# Minibinder mutations against an Imm50 family immunity protein

The target is an Imm50 family immunity protein from Streptomycetaceae.

Target sequence: MTALYSELPPLEHLVLRSVHLSPYGAAVKLRVELPRFPDLAPPAWTEAGCDRFEAQIEFMGVGEDLRMRGVPDHTVVDIELAPFVESRERRITVTVSGPGLSLDFTAHAALRAGRLNAYRSSGADPYAARRWFESRLDQRLHPNQVLPPTTAKTFYER

Starting binder sequence: MNYAPEIQRLRLDGRKALRITSKSEAILERVLARLIAENPGFDFEVRARRSPDGRFSIFDVFFSRKAGADPDDERATHIFFDFR

Backbone model:
């Protein structure tokens, strides 16, 4: 994220594409489209005519009190992070809110942004559009340039 | 929305579950059908009931990996659903 923007954007006016819940681990992944295309985009993205940018935001150590109300339908959301301490551990309250949608949970006070990718809006379907990835590993893992489920354990960590 | 589903992740009797709640049982059936279709690596058990005041239908959805699934396989470690 920091390599793509001269100044990190706030987590506001994001388009929430999907919510992925881990049944066995304490992880939640949010697939979001950012409202502004990166000003430091890789040249390959610009050369391909990309004008949209997505990230997957992963929260770990997610508490058992997760609640989602509503069903997203082209929902523009804000993500608010509120720090607190519990049992000597730094945590955050995560609130995702938009028209007709709320998602609330707690997590470790750390988050990762990954699977950074761009696409052309002229393709019409943001769920199936061809993707240009920031990471060479993602490019190798996704040779058809279609974004996999956001819950995939990635080779980033290897 | 009066019929918008509410989805909670919780533990029931020591088991991980999703509780889905709505005034409309038909909405819950559609959400459940989508969860099953999008997660073929899981087995699902559903306990259906009404809220104590009778105003809501409640599905408690239990899930487990299918036998022999690799714990590092994304299909065995995450449930995903395109919530829209």
């Amino acid at each position: 994220m920091t390599a793509l923007y001269s100044e990190l954007p706030p987590l506001e006016h994001l388009v929430l594409r999907s919510v992925h819940l881990s049944p066995y681990g304490a992880a939640v992944k949010l697939r979001v489209e950012l409202p502004r295309f990166p000003d430091l985009a890789p040249p390959a993205w610009t050369e391909a005519g990309c004008d949209r940018f997505e990230a997957q935001i992963e929260f770990m150590g997610v508490g058992e009190d997760l609640r989602m109300r509503g069903v997203p339908d082209h929902t523009v959301v804000d993500i608010e992070l509120a720090p607190f301490v519990e049992s000597r551990e730094r945590r955050i309250t995560v609130t995702v809110s938009g028209p007709g949608l709320s998602l609330d949970f707690t997590a470790h006070a750390a988050l990762r942004a990954g699977r950074l990718n761009a696409y052309r809006s002229s393709g019409a379907d943001p769920y199936a559009a061809r993707r240009w990835f920031e990471s060479r590993l993602d490019q190798r893992l996704h040779p058809n340039q279609v974004l996999p489920p956001t819950t995939a354990k990635t080779f980033y960590e290897r | 929305m009066n019929y918008a589903p509410e989805i909670q992740r919780l533990r029931l009797d020591g088991r991980k579950a999703l509780r889905i709640t709505s005034k409309s049982e038909a909405i819950l059936e559609r959400v459940l059908a989508r969860l099953i279709a999008e997660n073929p690596g899981f087995d699902f058990e559903v306990r259906a009931r009404r809220s104590p005041d009778g105003r809501f239908s409640i599905f408690d959805v239990f899930f487990s990996r299918k036998a022999g699934a690799d714990p590092d396989d994304e299909r065995a470690t995450h449930i995903f659903f395109d919530f829209r």

All structures and binding outcomes described here come from computation, and none has been measured.

## The two ends of the binder

Trial 1 introduces R84L, which is predicted to weaken binding. R84, the binder's last residue, lies against target Y127 in the starting design. With leucine there, the binder cannot be placed reliably on the target. Leucine keeps some hydrocarbon surface but lacks the reach and charge of arginine, either of which may matter. The starting sequence remains the working design.

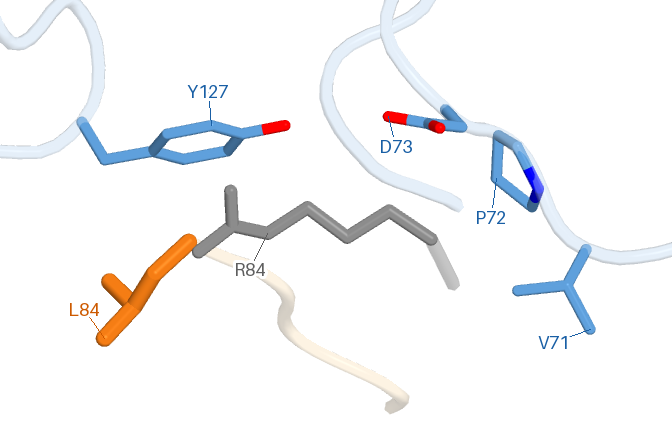
R84L laid onto the starting pose near target V71, P72, D73 and Y127, with the old side chain gray, the new one orange and target residues blue, as in all close-ups. These views use one predicted model apiece and draw its polar contacts as dashes; the text goes by what most predictions agree on, which may be fewer bonds.

With A4G, in trial 2, the modelled interaction gets weaker. Binder A4 sits in the N-terminal loop and only grazes target G70, yet the variant has no dependable docked position. So faint a contact explains little. Glycine may loosen the backbone just ahead of binder P5, which hydrogen bonds to G70. A4 is kept.

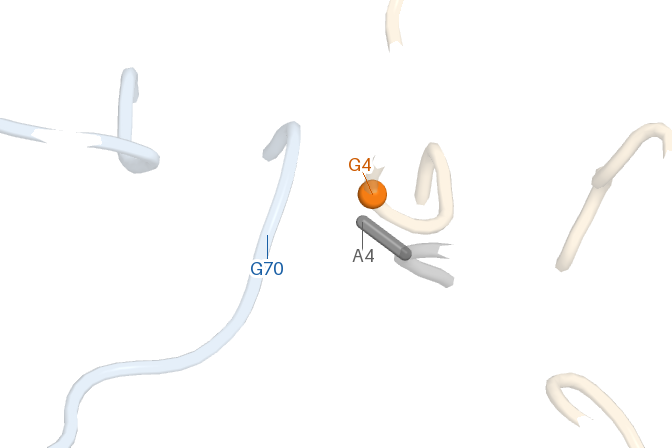
A4G beside target G70.

Trial 3 makes R84N, and the mutation is predicted to be harmful. Where arginine rests on target Y127, the shorter asparagine leaves the binding arrangement uncertain. A nonpolar and a polar replacement both fall short, which suggests that the position benefits from arginine's length or positive charge. The working design retains R84.

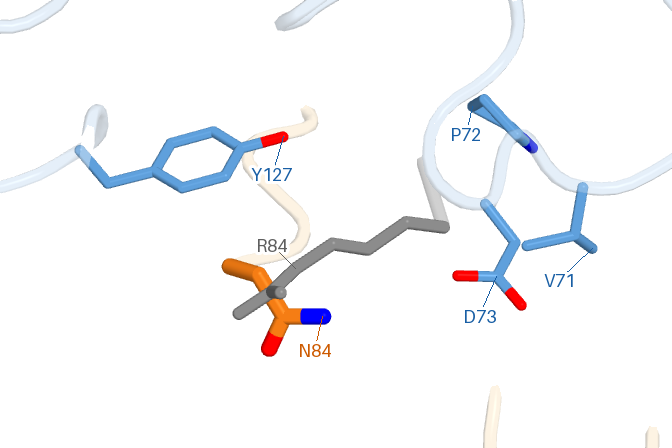
R84N laid onto the starting pose near target V71, P72, D73 and Y127.

## The binder's strands

In trial 4, Q8R is predicted to leave binding about the same. Q8, in the binder's first strand, lies against target R67, whereas the new arginine only brushes L66 and R67. Elsewhere, binder R9 loses its backbone hydrogen bond with target L66, binder R11 its salt bridge with target E64, and binder T77 its hydrogen bond to target S22. These losses carry no evident net cost, and the mutation is not adopted.

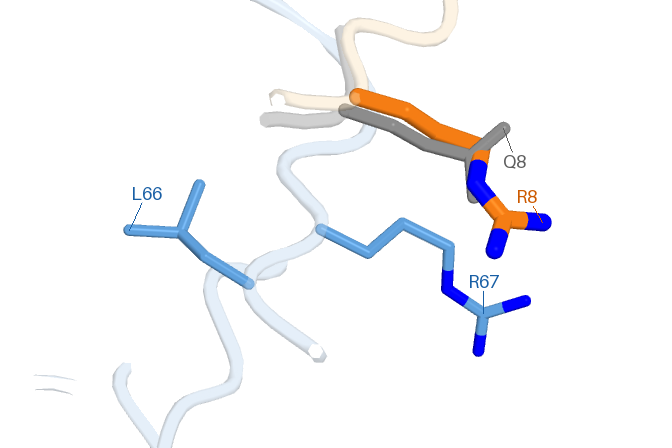
Q8R beside target L66 and R67.

Trial 5 combines R11H, F42M and F81Y, which together are predicted to weaken binding. Beforehand, binder R11 forms a salt bridge with target E64, F42 covers target P23 and Y24, and F81 lightly touches target V19 and H20. The variant settles into no trustworthy complex. Histidine is a poor substitute in a salt bridge, methionine lacks a flat ring, and tyrosine adds a hydroxyl that needs a partner. Any of these could contribute, and all are dropped.

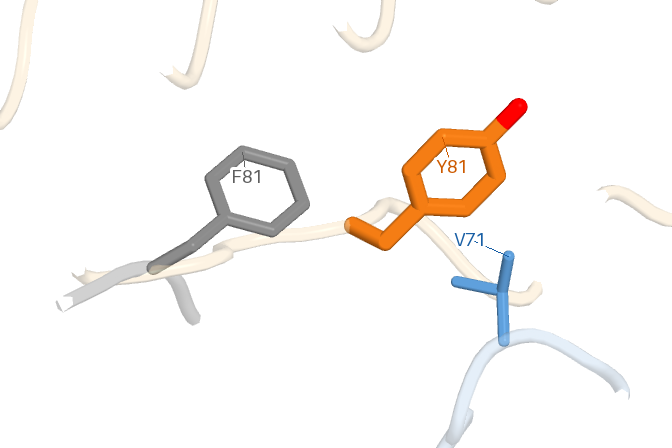
F81Y laid onto the starting pose near target V71.

The modelled interaction gets weaker with L10V, L18S and S64D in trial 6. The original residues are marginal to the interface: binder L10 just reaches target E64, L18 target L21, and S64 target Y24. How the variant would dock is unresolved, and such light contacts do not account for the result. Trimming the leucines might disturb the binder's own core, though no single mutation can be blamed. The working design is unchanged.

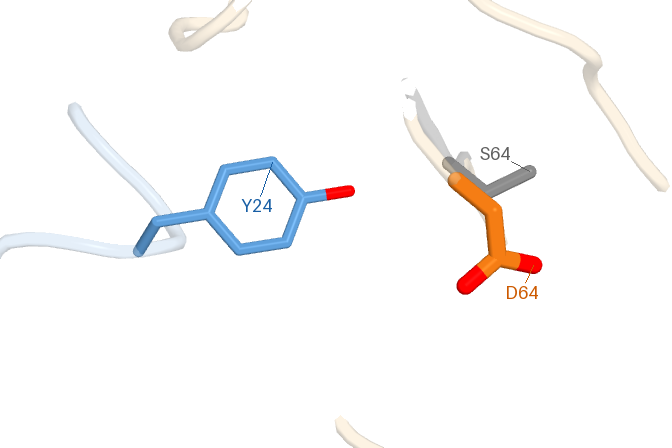
S64D beside target Y24.

Trial 7 tests I79K, which is predicted to be very harmful. Binder I79, in the fifth strand, pairs its backbone with target L21 and sets its side chain against P23. No credible bound arrangement emerges with lysine. Isoleucine is branched, nonpolar and well suited to a strand, so a flexible, charged replacement probably undermines both the packing and the pairing. I79 stays.

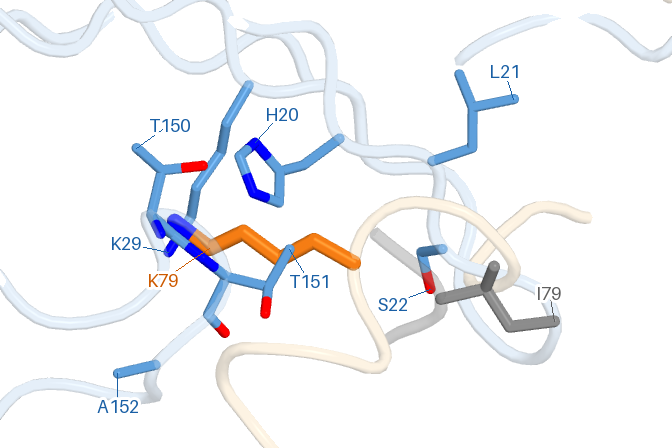
I79K laid onto the starting pose among target H20, L21, S22, K29 and T150 to A152.

In trial 8, P5D, R11S and D82G are jointly predicted to weaken binding. Binder P5 makes a backbone hydrogen bond with target G70, R11 pairs with target E64, and D82 leans on target Y127. The variant's position on the target is uncertain. The set removes a rigid proline and a salt bridge partner and puts glycine in a strand, but these effects cannot be separated. None is carried forward.

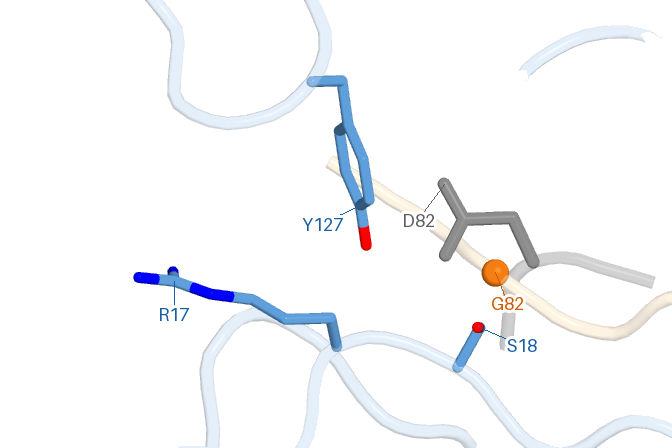
D82G near target R17, S18 and Y127.

Trial 9 introduces D82F, and the modelled interaction gets much stronger. The binder's aspartate contacts target Y127, while phenylalanine lies against target S18 and P149. A large nonpolar ring plausibly fills the space between this target strand and loop better than a small carboxylate, which is costly to take out of water. Binder R34 also gains packing and a hydrogen bond at target V71, and binder P5 closes onto target G70. Binder R9 and T77 give up some hydrogen bonds. D82F enters the working design.

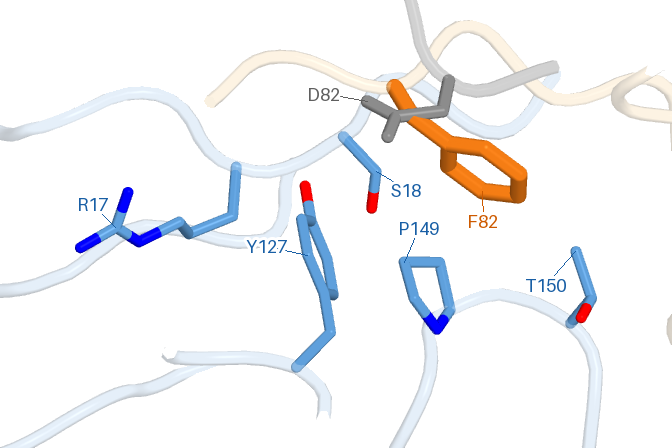
D82F among target R17, S18, Y127, P149 and T150.

## The binder's helix and strand edges

E38Q, in trial 10, is predicted to strengthen binding. E38 lies in the binder's helix and has no consistent contact with the target, and glutamine only skims target T150. Meanwhile, binder F81 comes to rest on target V71, and binder F42 leaves target P23. The direct contact is too light to explain the gain, so removing the negative charge may act indirectly, perhaps through how the helix sits. The working design now carries D82F and E38Q.

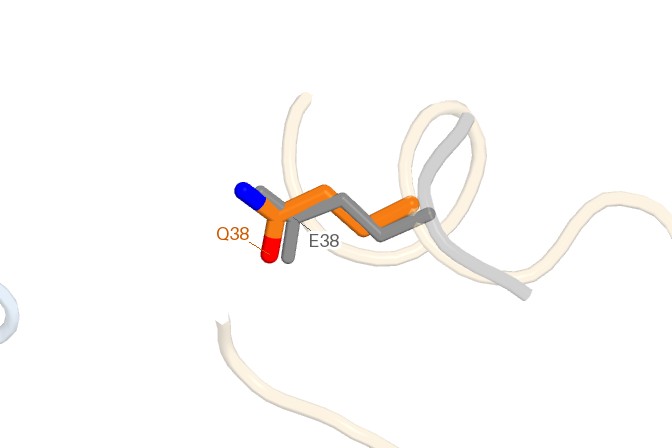
E38Q, with no target residue close enough to be drawn.

Trial 11 makes E6D and is predicted to weaken binding. In the working design, binder E6 lies along target R69 and forms a salt bridge with it. Aspartate makes the same kinds of contact with R67 instead. Binder F42 returns to target P23, while binder F81 loses its packing on target L21. Because a salt bridge survives, the contacts give no clear cause, although glutamate's longer reach may suit this pair of arginines better. E6 is retained.

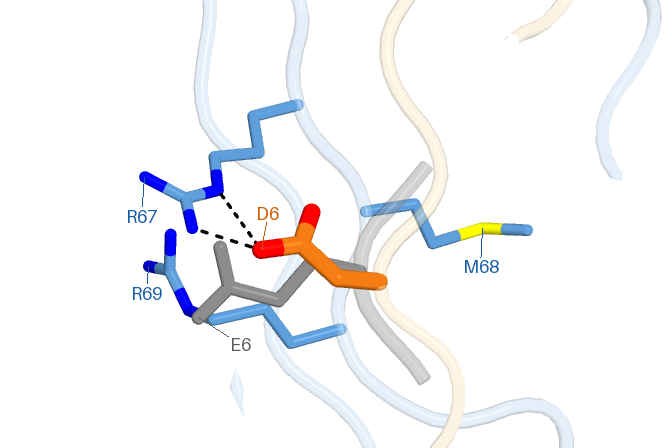
E6D beside target R67, M68 and R69.

In trial 12, F83I is predicted to weaken binding greatly. Binder F83 occupies a largely nonpolar pocket formed by target L16, R17, S18, V19, V71, P72 and L101. Isoleucine keeps the backbone hydrogen bonds to R17 and Y127, but packs only against L16, P72 and D73. Binder R84 also loses hydrogen bonds to target R17 and D73, and binder R34 lifts off target V71. New contacts at target Y24 and T151 do not compensate. Nonpolar character alone seems insufficient, as the pocket appears to need the size and shape of the ring. F83 stays.

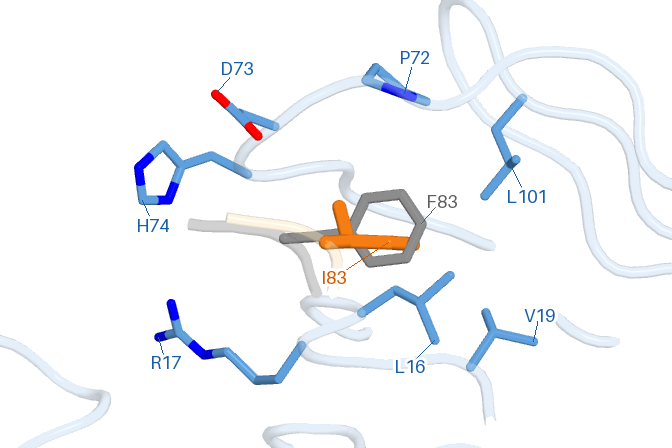
F83I among target L16, R17, V19, P72, D73, H74 and L101.

## The binder's long loop and adjoining strands

Trial 13 brings together P5A, E74Q and F82L, a combination predicted to be harmful. At binder position 5, alanine keeps the backbone hydrogen bond with target G70 but loses proline's packing. Binder E74 packs against target A152 and K153 and hydrogen bonds to their backbone, whereas glutamine holds no lasting contact, even though it removes a like charge near target E157. At position 82, leucine touches target Y127 and P149 in place of the ring's S18, P149 and T150. Binder Y3 finds new packing on target R69, G100 and L101. The loss cannot be assigned to one mutation, and the set is discarded.

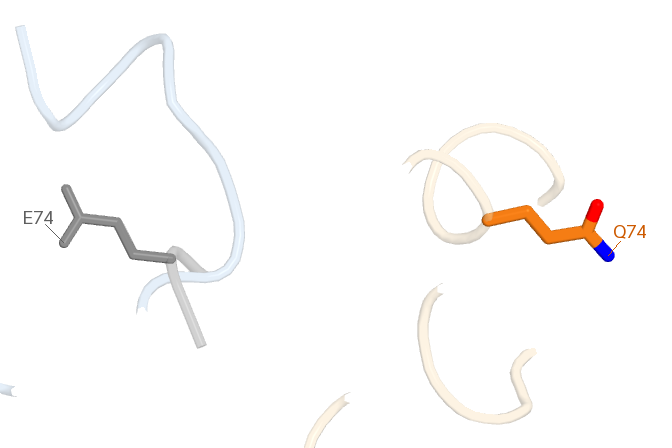
E74Q, with the old binder laid onto the new pose and no target residue close enough to be drawn.

With H78L in trial 14, the modelled interaction gets far weaker. Binder H78, just before the fifth strand, both packs against target H20 and hydrogen bonds to it. The leucine variant yields no reliable complex. Leucine offers similar bulk but no side-chain hydrogen bond, so the polar ring likely helps to locate this loop. The working design keeps H78.

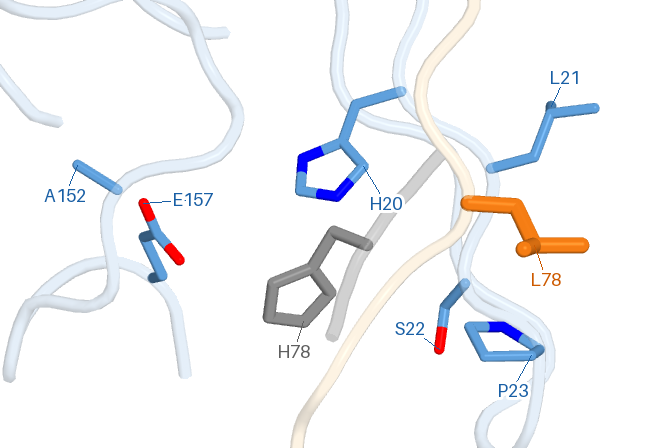
H78L near target H20, L21, S22, P23, A152 and E157.

Trial 15 introduces T77R, which is predicted to be strongly harmful. Binder T77 has only a glancing contact with target P23, and arginine is similarly loose against P23 and Y24. Farther away, binder F81 loses its packing on target L21 and V71, and binder E6 its packing on target R69, while binder R9 regains a backbone hydrogen bond with target L66. Local contacts do not explain so large an effect. The long side chain may shift the loop and the strand that follows it. T77 is kept.

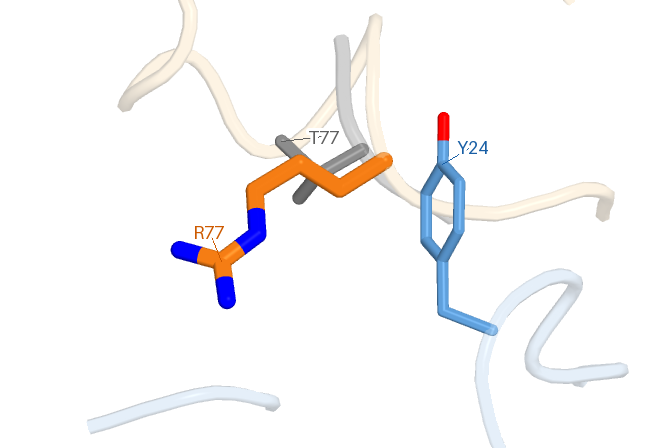
T77R beside target Y24.

In trial 16, Q8R, K16H and F80I together are predicted to strengthen binding. Binder position 8 goes from grazing target L66 and R67 to packing on R67. At binder position 16, histidine preserves lysine's packing and hydrogen bond at target P23 and adds contact with Y24. Binder I80 stays against target H20 but gives up phenylalanine's contact with T150, and binder F81 loses its packing on target L21 and V71. The histidine ring may suit the proline and tyrosine surface, and isoleucine favors strands, but neither is tested alone. Q8R by itself makes no predicted difference in the starting design, so the credit belongs to the set. All three join the working design.

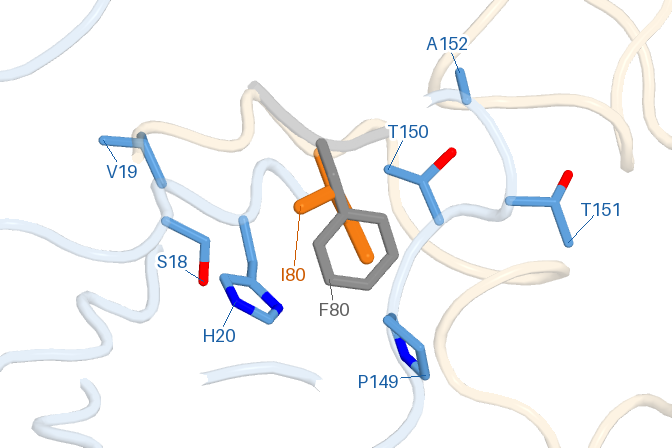
F80I among target S18, V19, H20 and P149 to A152.

## The interface as a whole

The best design overall carries Q8R, K16H, E38Q, F80I and D82F. It is predicted to bind far more strongly than the starting design, and its interface is modelled with confidence.

Final binder sequence: MNYAPEIRRLRLDGRHALRITSKSEAILERVLARLIAQNPGFDFEVRARRSPDGRFSIFDVFFSRKAGADPDDERATHIIFFFR

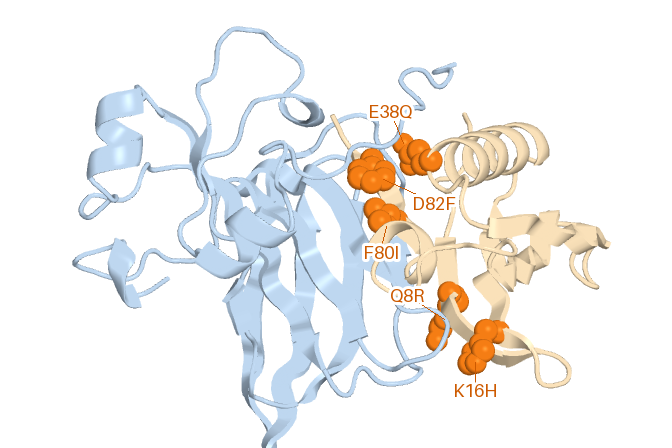
The whole final complex, with the target pale blue, the binder pale orange and the side chains that differ from the start as orange spheres.

The predictions favor a binder that pairs its backbone with the target along two stretches. Binder I79, F81 and F83 bond to target L21, V19 and R17, while binder P5 and I7 bond to target G70 and M68. On this framework, the clearest preferences are for phenylalanine at binder position 83, in the pocket around target L16, V19, V71, P72 and L101, and for phenylalanine over aspartate at 82, against target S18, Y127 and T150. Position 79 favors a nonpolar, strand-forming side chain.

Around these, the predictions favor a hydrogen-bonding histidine at binder position 78 beside target H20, glutamate at 6 facing target R67 and R69, and arginine at 84, which pairs with target D73 in the final complex. Binder E74 forms salt bridges with target K29 and R115, though its role is not isolated. Glutamine is preferred to glutamate at 38, while binder R8, H16 and I80 are supported only as a group.

The changes to avoid most are a smaller, branched side chain at binder position 83, lysine at 79, leucine at 78 and arginine at 77. Shortening binder E6 or R84, or placing glycine at position 4, is also predicted to weaken binding.